# Shaping a minibinder for a YqeG family phosphatase

The target is a YqeG family HAD IIIA-type phosphatase from a Clostridiaceae bacterium: MLKRWYENSLKPDYRAKDLLSIDWAEFKANGIKFVFLDIDNTLAKHGSRQADDYAREAVNLIESFDLSICILSNALSDRIADYANSLNVSYMAQANKPSTKKILRKLTELNLQPEQTLMIGDQIFTDIWAGKRAGCVTIMVEQRFANEAIQIRFKRKLERFLFNRYEKFS

The starting design is a 68-residue minibinder: DRVAELRQEVRLFRDQIIDLAQSIQAIAEDGDDDPPNALEVRMAKLLLAAMIAQRERVVRRLRRAERQ

Modelled complex:
């Protein structure tokens, strides 16, 4: 029960190193039309108000496939607005992820199905969970500004713990 | 260094426990008692309890390593 719940609710559909490594052409060909992006550690260093070269390159790449972008953040709106305006993309602040209310309302307004939408972020309990609950296609990216080896080791331990209810002493 | 690795592991569990607890609260407040939503909250609370227990085990390992 817990393992199946994890797979249905918390396990990302895809993993990628970063936004530039995603096969955008393939997702477009498979019917994706819209992208929700987390900001902190996905696009930007935490607290940023202005996009850097990576974020501009990523947005340009995504938009070159005619995919529309909305930044989706739990943070307060004035910083998120500044950051999104620096990239000329739309945004939704105070999203309260993993709540799906704002996500589903936005998709209804755009006449989009969740299956036509990517949800991309670096956090299982906010980004991935929200996307899975909404029915979006989910991609988990590595944190831009965190110690990657430690994060990978922790995620492996969490997965082993979830999938081995009869964990042996070791 | 084993002590440093254990300290980092304790911090990661703490951070993830806090994130999960906040996320459970977000779903609960979202949340009209639709049976699928109630199941999500219940399952997430089981995961939270398991993560707390695992963090406690790592803390005990850290304390033993620090005494050596």
């Amino acid at each position: 029960m817990l393992k199946r719940w994890y797979e249905n609710s918390l396990k990302p559909d895809y993993r990628a190193k970063d936004l530039l490594s995603i096969d955008w052409a393939e997702f477009k060909a498979n019917g994706i039309k819209f992208v929700f992006l987390d900001i902190d550690n996905t696009l930007a260093k935490h607290g940023s108000r202005q996009a850097d070269d990576y974020a501009r390159e990523a947005v340009n790449l995504i938009e070159s496939f005619d995919l529309s972008i909305c930044i989706l953040s739990n943070a307060l709106s004035d910083r998120i607005a500044d950051y999104a305006n620096s990239l000329n993309v739309s945004y939704m602040a105070q999203a309260n992820k993993p709540s799906t209310k704002k996500i589903l309302r936005k998709l209804t307004e755009l006449n989009l199905q969740p299956e036509q939408t990517l949800m991309i972020g670096d956090q299982i309990f906010t980004d991935i969970w929200a996307g899975k609950r909404a029915g979006c296609v989910t991609i988990m990216v590595e944190q831009r500004f965190a110690n990657e080896a430690i994060q990978i080791r922790f995620k492996r331990k969490l997965e082993r713990f979830l999938f081995n209810r009869y964990e042996k002493f070791s | 260094d084993r002590v440093a690795e254990l300290r980092q592991e304790v911090r990661l569990f703490r951070d993830q426990i806090i994130d999960l607890a906040q996320s459970i609260q977000a779903i609960a407040e979202d949340g009209d008692d639709d049976p699928p939503n109630a199941l999500e909250v219940r399952m997430a609370k089981l995961l939270l309890a398991a993560m707390i227990a695992q963090r406690e085990r790592v803390v005990r390992r850290l304390r033993r390593a620090e005494r050596q």

All structures and binding outcomes here are computed predictions, and none comes from a laboratory measurement.

The binder lays two helices across a hydrophobic surface that includes target W5, F125, W129, F154, L158 and F161. The site also holds polar target residues, including S9, S99 and the positively charged K101, R133 and K157. Each mutant makes changes to the best binder so far, called the incumbent, and is scored against it.

## 1. How do A44W and M51I fare?

The mutant scores below the starting design. Binder W44 meets target W5 and W129, as alanine does, and I51 keeps methionine's contacts with target F125 and L158. However, binder E40 loses its hydrogen bond to target W129, and binder N37 its bond to target R133. The bulky tryptophan may be displacing these polar neighbours.

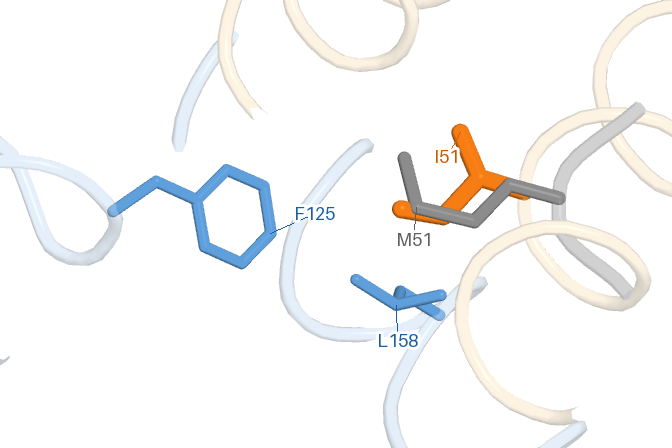
M51I beside target F125 and L158, with the old side chain gray, the new one orange and target residues blue. Only one of the repeated predictions is pictured each time, with dashes for its possible hydrogen bonds; the text goes by what most predictions agree on, which may be fewer bonds.

## 2. What comes of I27Y and M51Y?

Together they score below the incumbent. Binder Y27 retains target W129 and R133 but gives up P98, while binder Y51 adds target L162. Binder Q16, L20 and D30 also lose packing, suggesting that the first helix sits less snugly with these rings present.

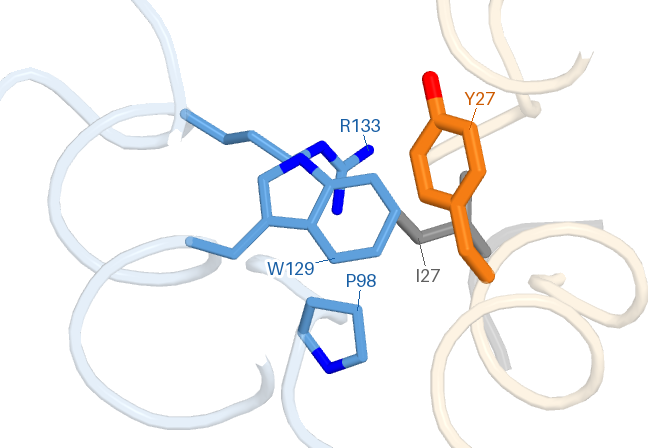
I27Y with target P98, W129 and R133.

## 3. Where do E40V and A44I land?

They score below the incumbent. Binder E40 hydrogen-bonds to target W5, S9 and W129, whereas valine offers only packing, against target W5, L10, F125 and W129. Binder position 44 trades target W5 for F125, and the binder shifts. The extra hydrophobic contact may be a poor substitute for hydrogen bonds, though either change could be responsible.

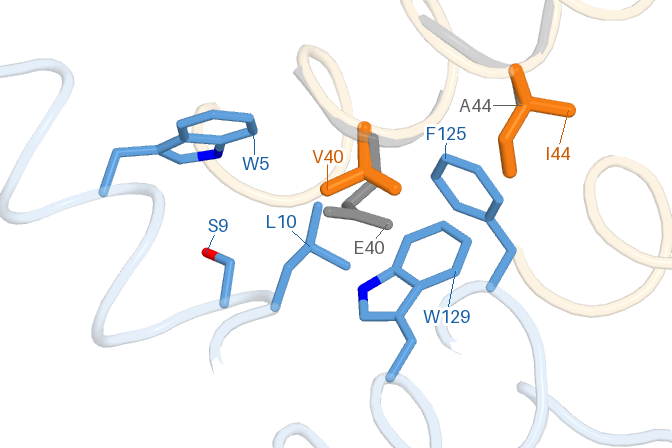
E40V and A44I near target W5, S9, F125 and W129, with the old binder laid onto the new pose.

## 4. What happens with A44T and R57F?

The score falls far below the incumbent's. Binder T44 keeps target W129 but loses W5. Binder R57 only grazes target F161, and its replacement finds no lasting partner. Binder S23 also loses its hydrogen bond to the backbone of target F125. A branched threonine may fit poorly where alanine sits, but its effect is not isolated.

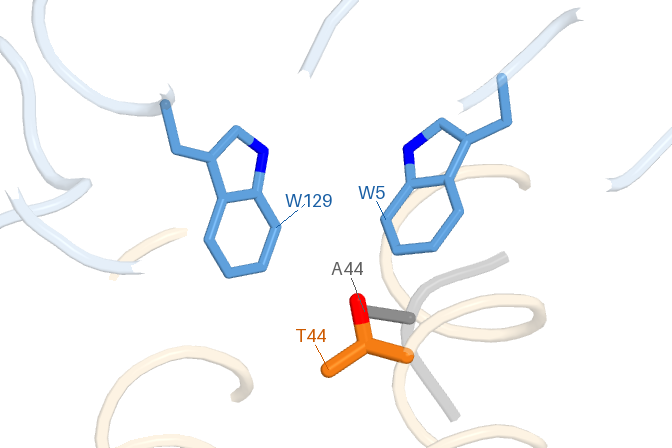
A44T beside target W5 and W129.

## 5. How does F13S with A44Y compare?

This pair scores far below the incumbent. Serine at binder position 13 loses the ring's contact with target F154, and binder L12 leaves that residue too. Binder Y44 still touches target W5 and W129. Lost hydrophobic cover at one spot and crowding at another could both contribute.

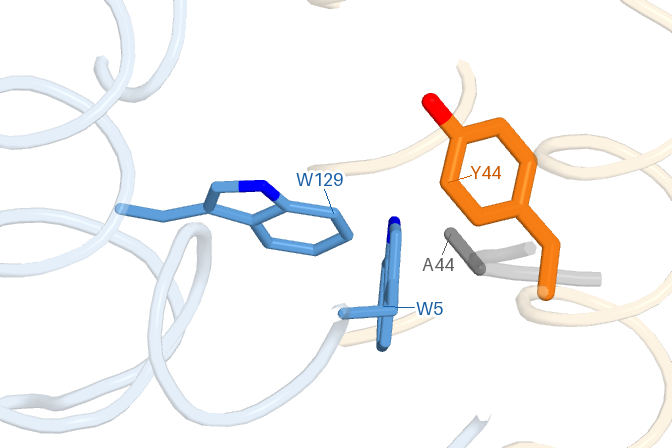
A44Y beside target W5 and W129.

## 6. What do L12F and D32Q do?

The mutant scores about level with the incumbent, which stays. Binder F12 keeps target F154 and also reaches I150 and Q151, while binder loop position 32 has no steady partner in either form. The wider contact brings no clear gain in predicted binding.

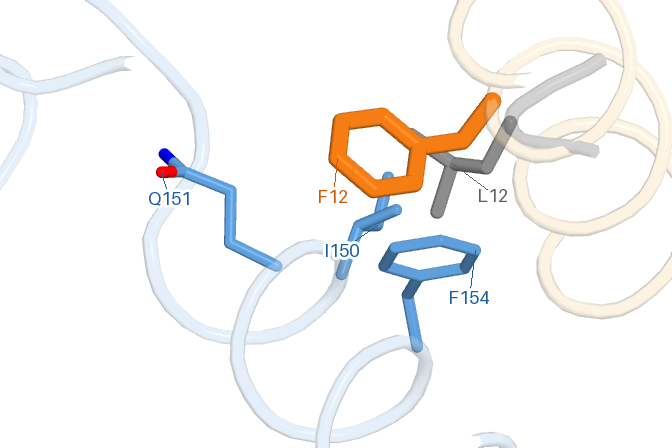
L12F with target I150, Q151 and F154.

## 7. What follows from N37W and L47F?

The result is a score below the incumbent's. Binder W37 drops asparagine's hydrogen bond to target R133 and makes no steady contact in return. Binder F47 keeps target W5 and L162 but exchanges F125 for R165. Each larger side chain thus gives up an existing contact, which may explain the decline.

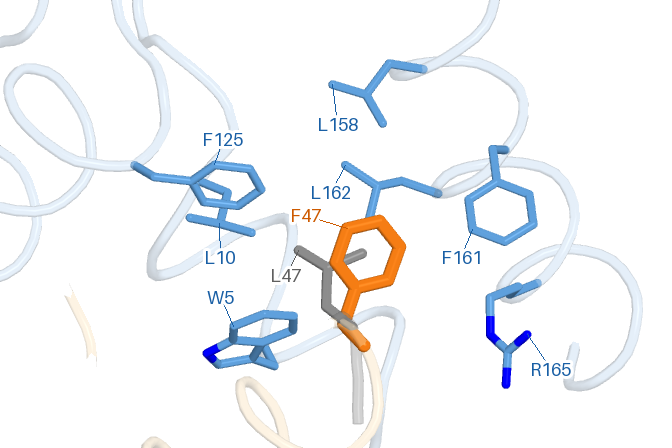
L47F among target residues including W5, F125, L162 and R165.

## 8. How do L20I and I27L perform?

The mutant scores below the incumbent. Binder position 20 keeps target F125 but loses W129, and binder position 27 keeps target P98 and W129 but loses R133. Leucine and isoleucine have the same size and different branching, so shape probably matters here as well as hydrophobicity.

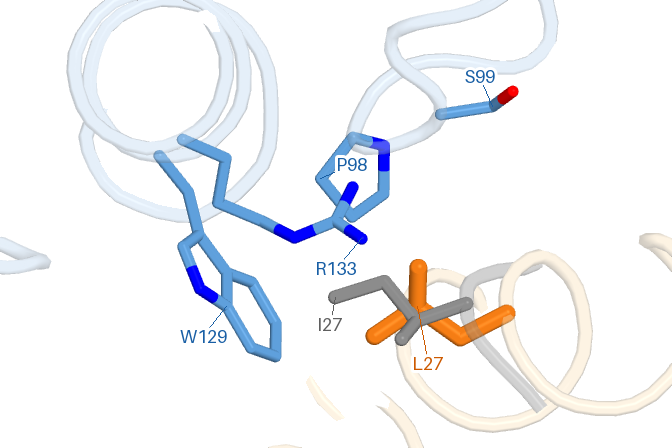
I27L with target P98, S99, W129 and R133.

## 9. What comes of F13W and E40D?

This mutant scores above the incumbent and takes its place, carrying both changes forward. Where binder F13 touches only target F154, the broader tryptophan spans F154, L158 and F161. Binder D40 keeps the hydrogen bond to target W5, loses those to S9 and W129, and gains a salt bridge with target R133. Wider hydrophobic cover, the new charge pair or both may account for the gain.

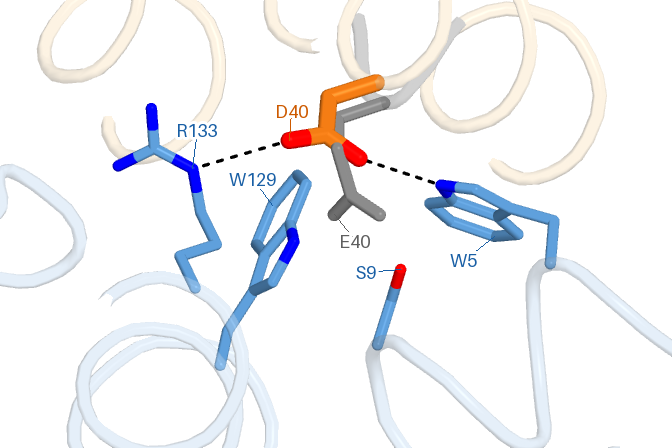
E40D with target W5, S9, W129 and R133.

## 10. Where do G31D and D40L land?

They score far below the new incumbent. The mutant has no reliably predicted placement, so its contacts cannot be read. Leucine cannot reproduce binder D40's hydrogen bond to target W5 or its salt bridge with target R133, a plausible cause. Replacing binder G31, which only brushes target K101, might also strain its loop.

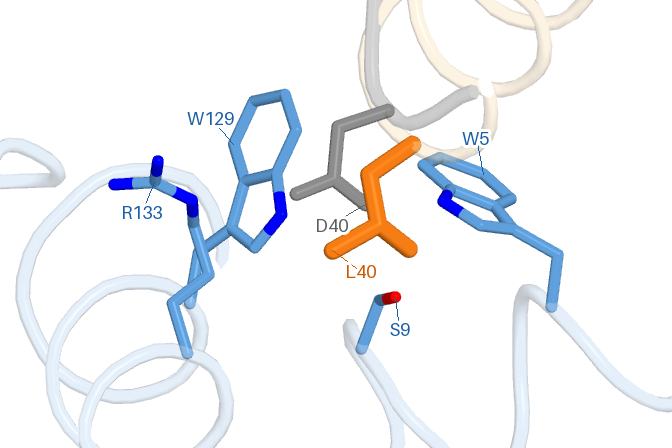
D40L near target W5, S9, W129 and R133, with the mutant laid onto the earlier design's pose.

## 11. What happens with L39R and Q54E?

The score hardly moves, and neither change is kept. Binder position 39 trades packing against target W5 for a glancing contact with target M1. Binder E54 rests on target F161 as glutamine does, consistent with their similar shapes.

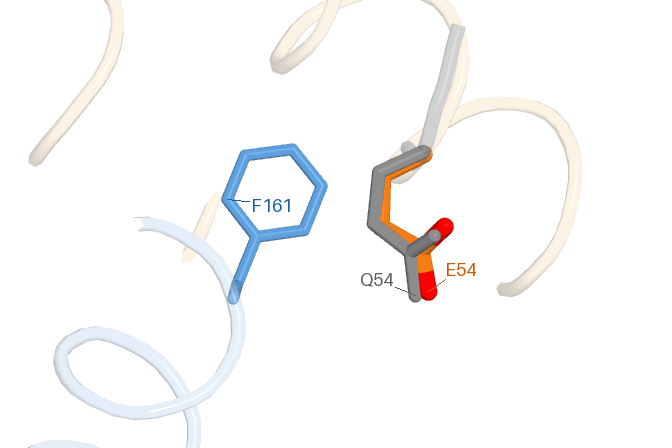
Q54E beside target F161.

## 12. How do I27V and E29D fare?

They score on a par with the incumbent and are set aside. Binder V27 preserves the contacts with target P98, W129 and R133, perhaps because valine shares isoleucine's branching near the backbone. Binder position 29 only skims target K101 with either acid.

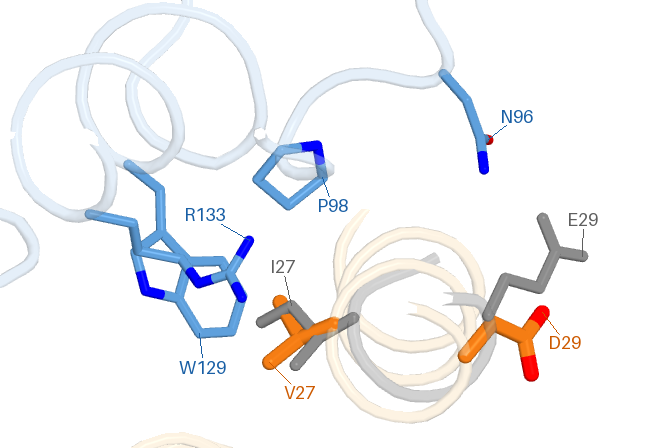
I27V and E29D with target N96, P98, W129 and R133.

## 13. What do Q8N and E29M do?

The mutant scores about the same, leaving the incumbent in place. The shorter amide of binder N8 still reaches target I150. Binder M29 loses only glutamate's faint contacts with target N96 and K101, so little changes at the interface.

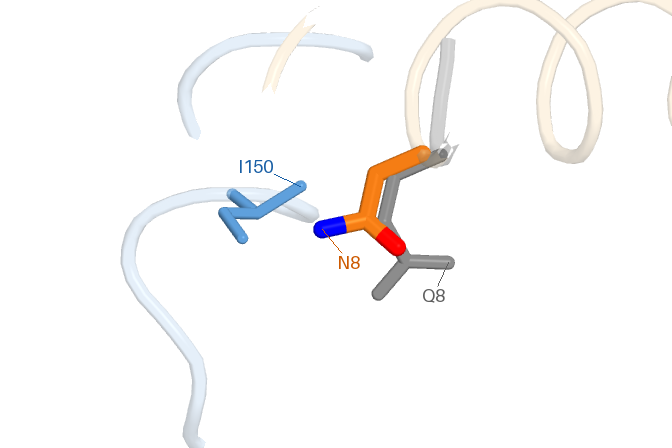
Q8N beside target I150.

## 14. How does E29D with M43F compare?

It scores roughly even with the incumbent, which remains. Binder F43 lies against target M1, L2 and W5 just as methionine does, and binder D29 stays marginal near target K101. The patch at the start of the target chain seems to accept either hydrophobic shape.

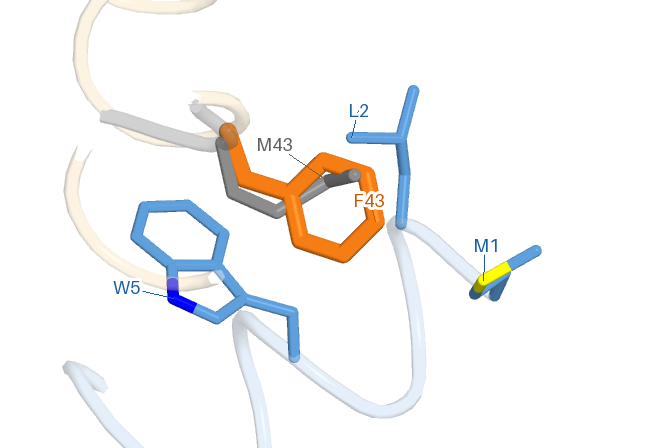
M43F with target M1, L2 and W5.

## 15. What follows from L12W and M43Q?

The score is essentially unchanged, so the incumbent stands. Binder W12 adds target K155 and L158 to F154, but binder W13 and Q16 lose their own contact with that phenylalanine. Binder Q43 keeps target W5 while releasing M1 and L2. Gains and losses may cancel.

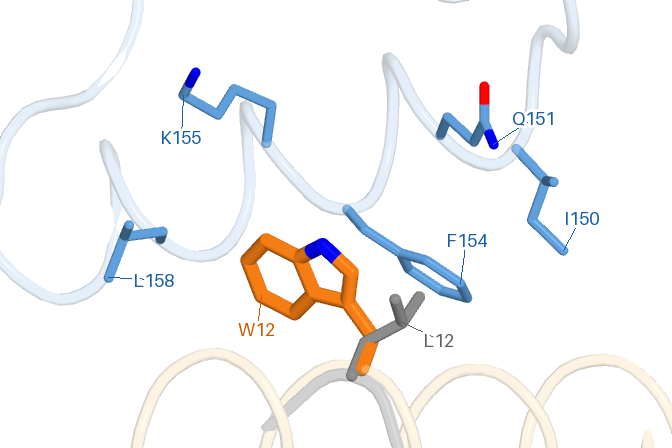
L12W among target residues including F154, K155 and L158.

## 16. How do L20Y and I27D perform?

The pair scores far below the incumbent. Both binder positions leave target W129, and the binder shifts. Binder Y20 now touches target P98 and T126 and hydrogen-bonds to the F125 backbone, while binder D27 bonds to target S99 and pairs with R133. These polar contacts apparently cannot replace the hydrophobic fit around target W129.

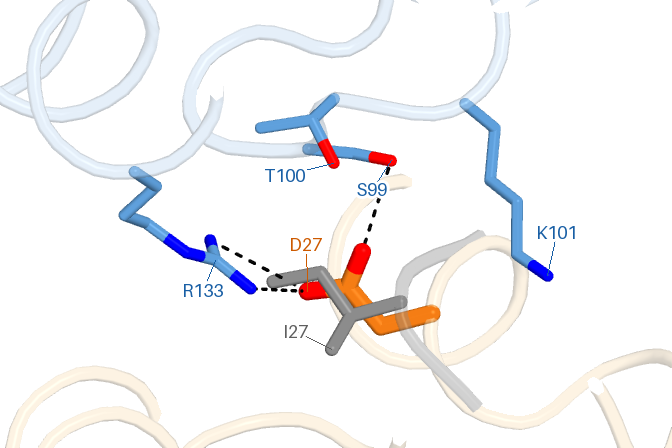
I27D near target S99, T100, K101 and R133, with the old binder laid onto the new pose.

## 17. What happens with D19Q and A44G?

The mutant scores above the incumbent, and both changes are kept. Binder Q19 reaches target T126, where aspartate has no steady partner. Binder G44 only grazes target W5 and W129, against which alanine packs. Glycine usually costs helix stability, but here it may make room for the two tryptophans. The gain could equally come from the glutamine.

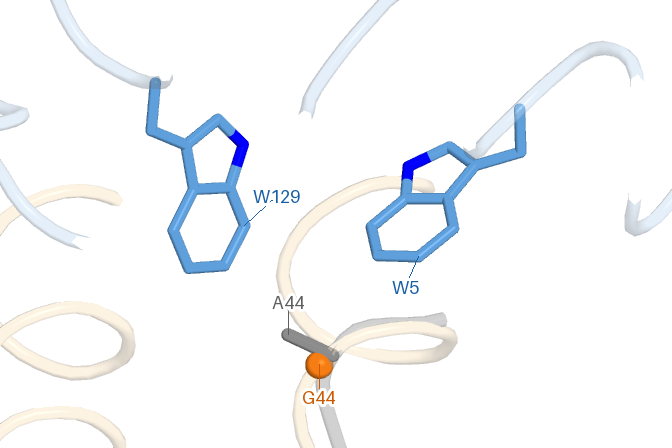
A44G beside target W5 and W129.

## The best design

Mutant 17 is the best overall. It carries F13W, D19Q, E40D and A44G, scores far above the start and has a confidently predicted interface.

Its sequence is: DRVAELRQEVRLWRDQIIQLAQSIQAIAEDGDDDPPNALDVRMGKLLLAAMIAQRERVVRRLRRAERQ

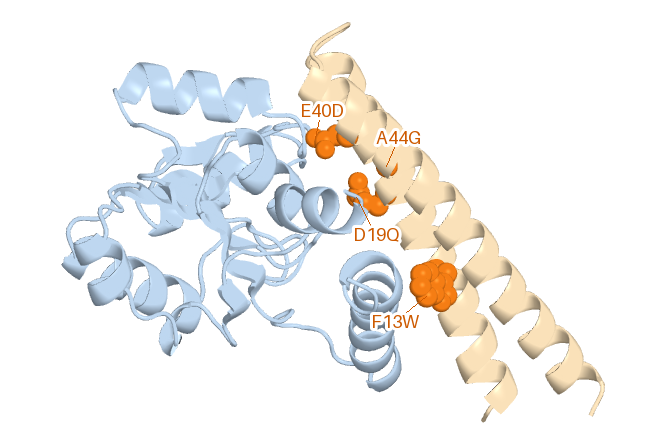
The final complex, with the target pale blue, the binder pale orange and side chains that differ from the start as orange spheres.

## What this target wants

Because the changes come in pairs, preferences at single positions are inferences.

On the binder's first helix, the predictions favor a large aromatic at 13 to cover target F154, L158 and F161. They favor leucine at 20 against target F125 and W129, and isoleucine or valine at 27 against target P98, W129 and R133. Glutamine suits binder position 19, beside target T126. Binder S23 bonds to the target backbone, and binder E5, E9 and D30 pair with target R153, K157 and R133 respectively, though no mutant tests these four positions.

On the second helix, the predictions favor an acid at 40, with aspartate linking target W5, S9 and R133 in the final model, and a tiny residue at 44. Binder N37 adds a hydrogen bond to target R133, while binder L47 and M51 supply hydrophobic packing around target F125. Binder positions 8, 12, 29, 32, 39, 43 and 54 appear to tolerate the replacements tried.

The predictions argue against anything larger than alanine at binder position 44, a hydrophobic residue at 40, a small polar one at 13, and changes at 20 and 27 that loosen the fit around target W129.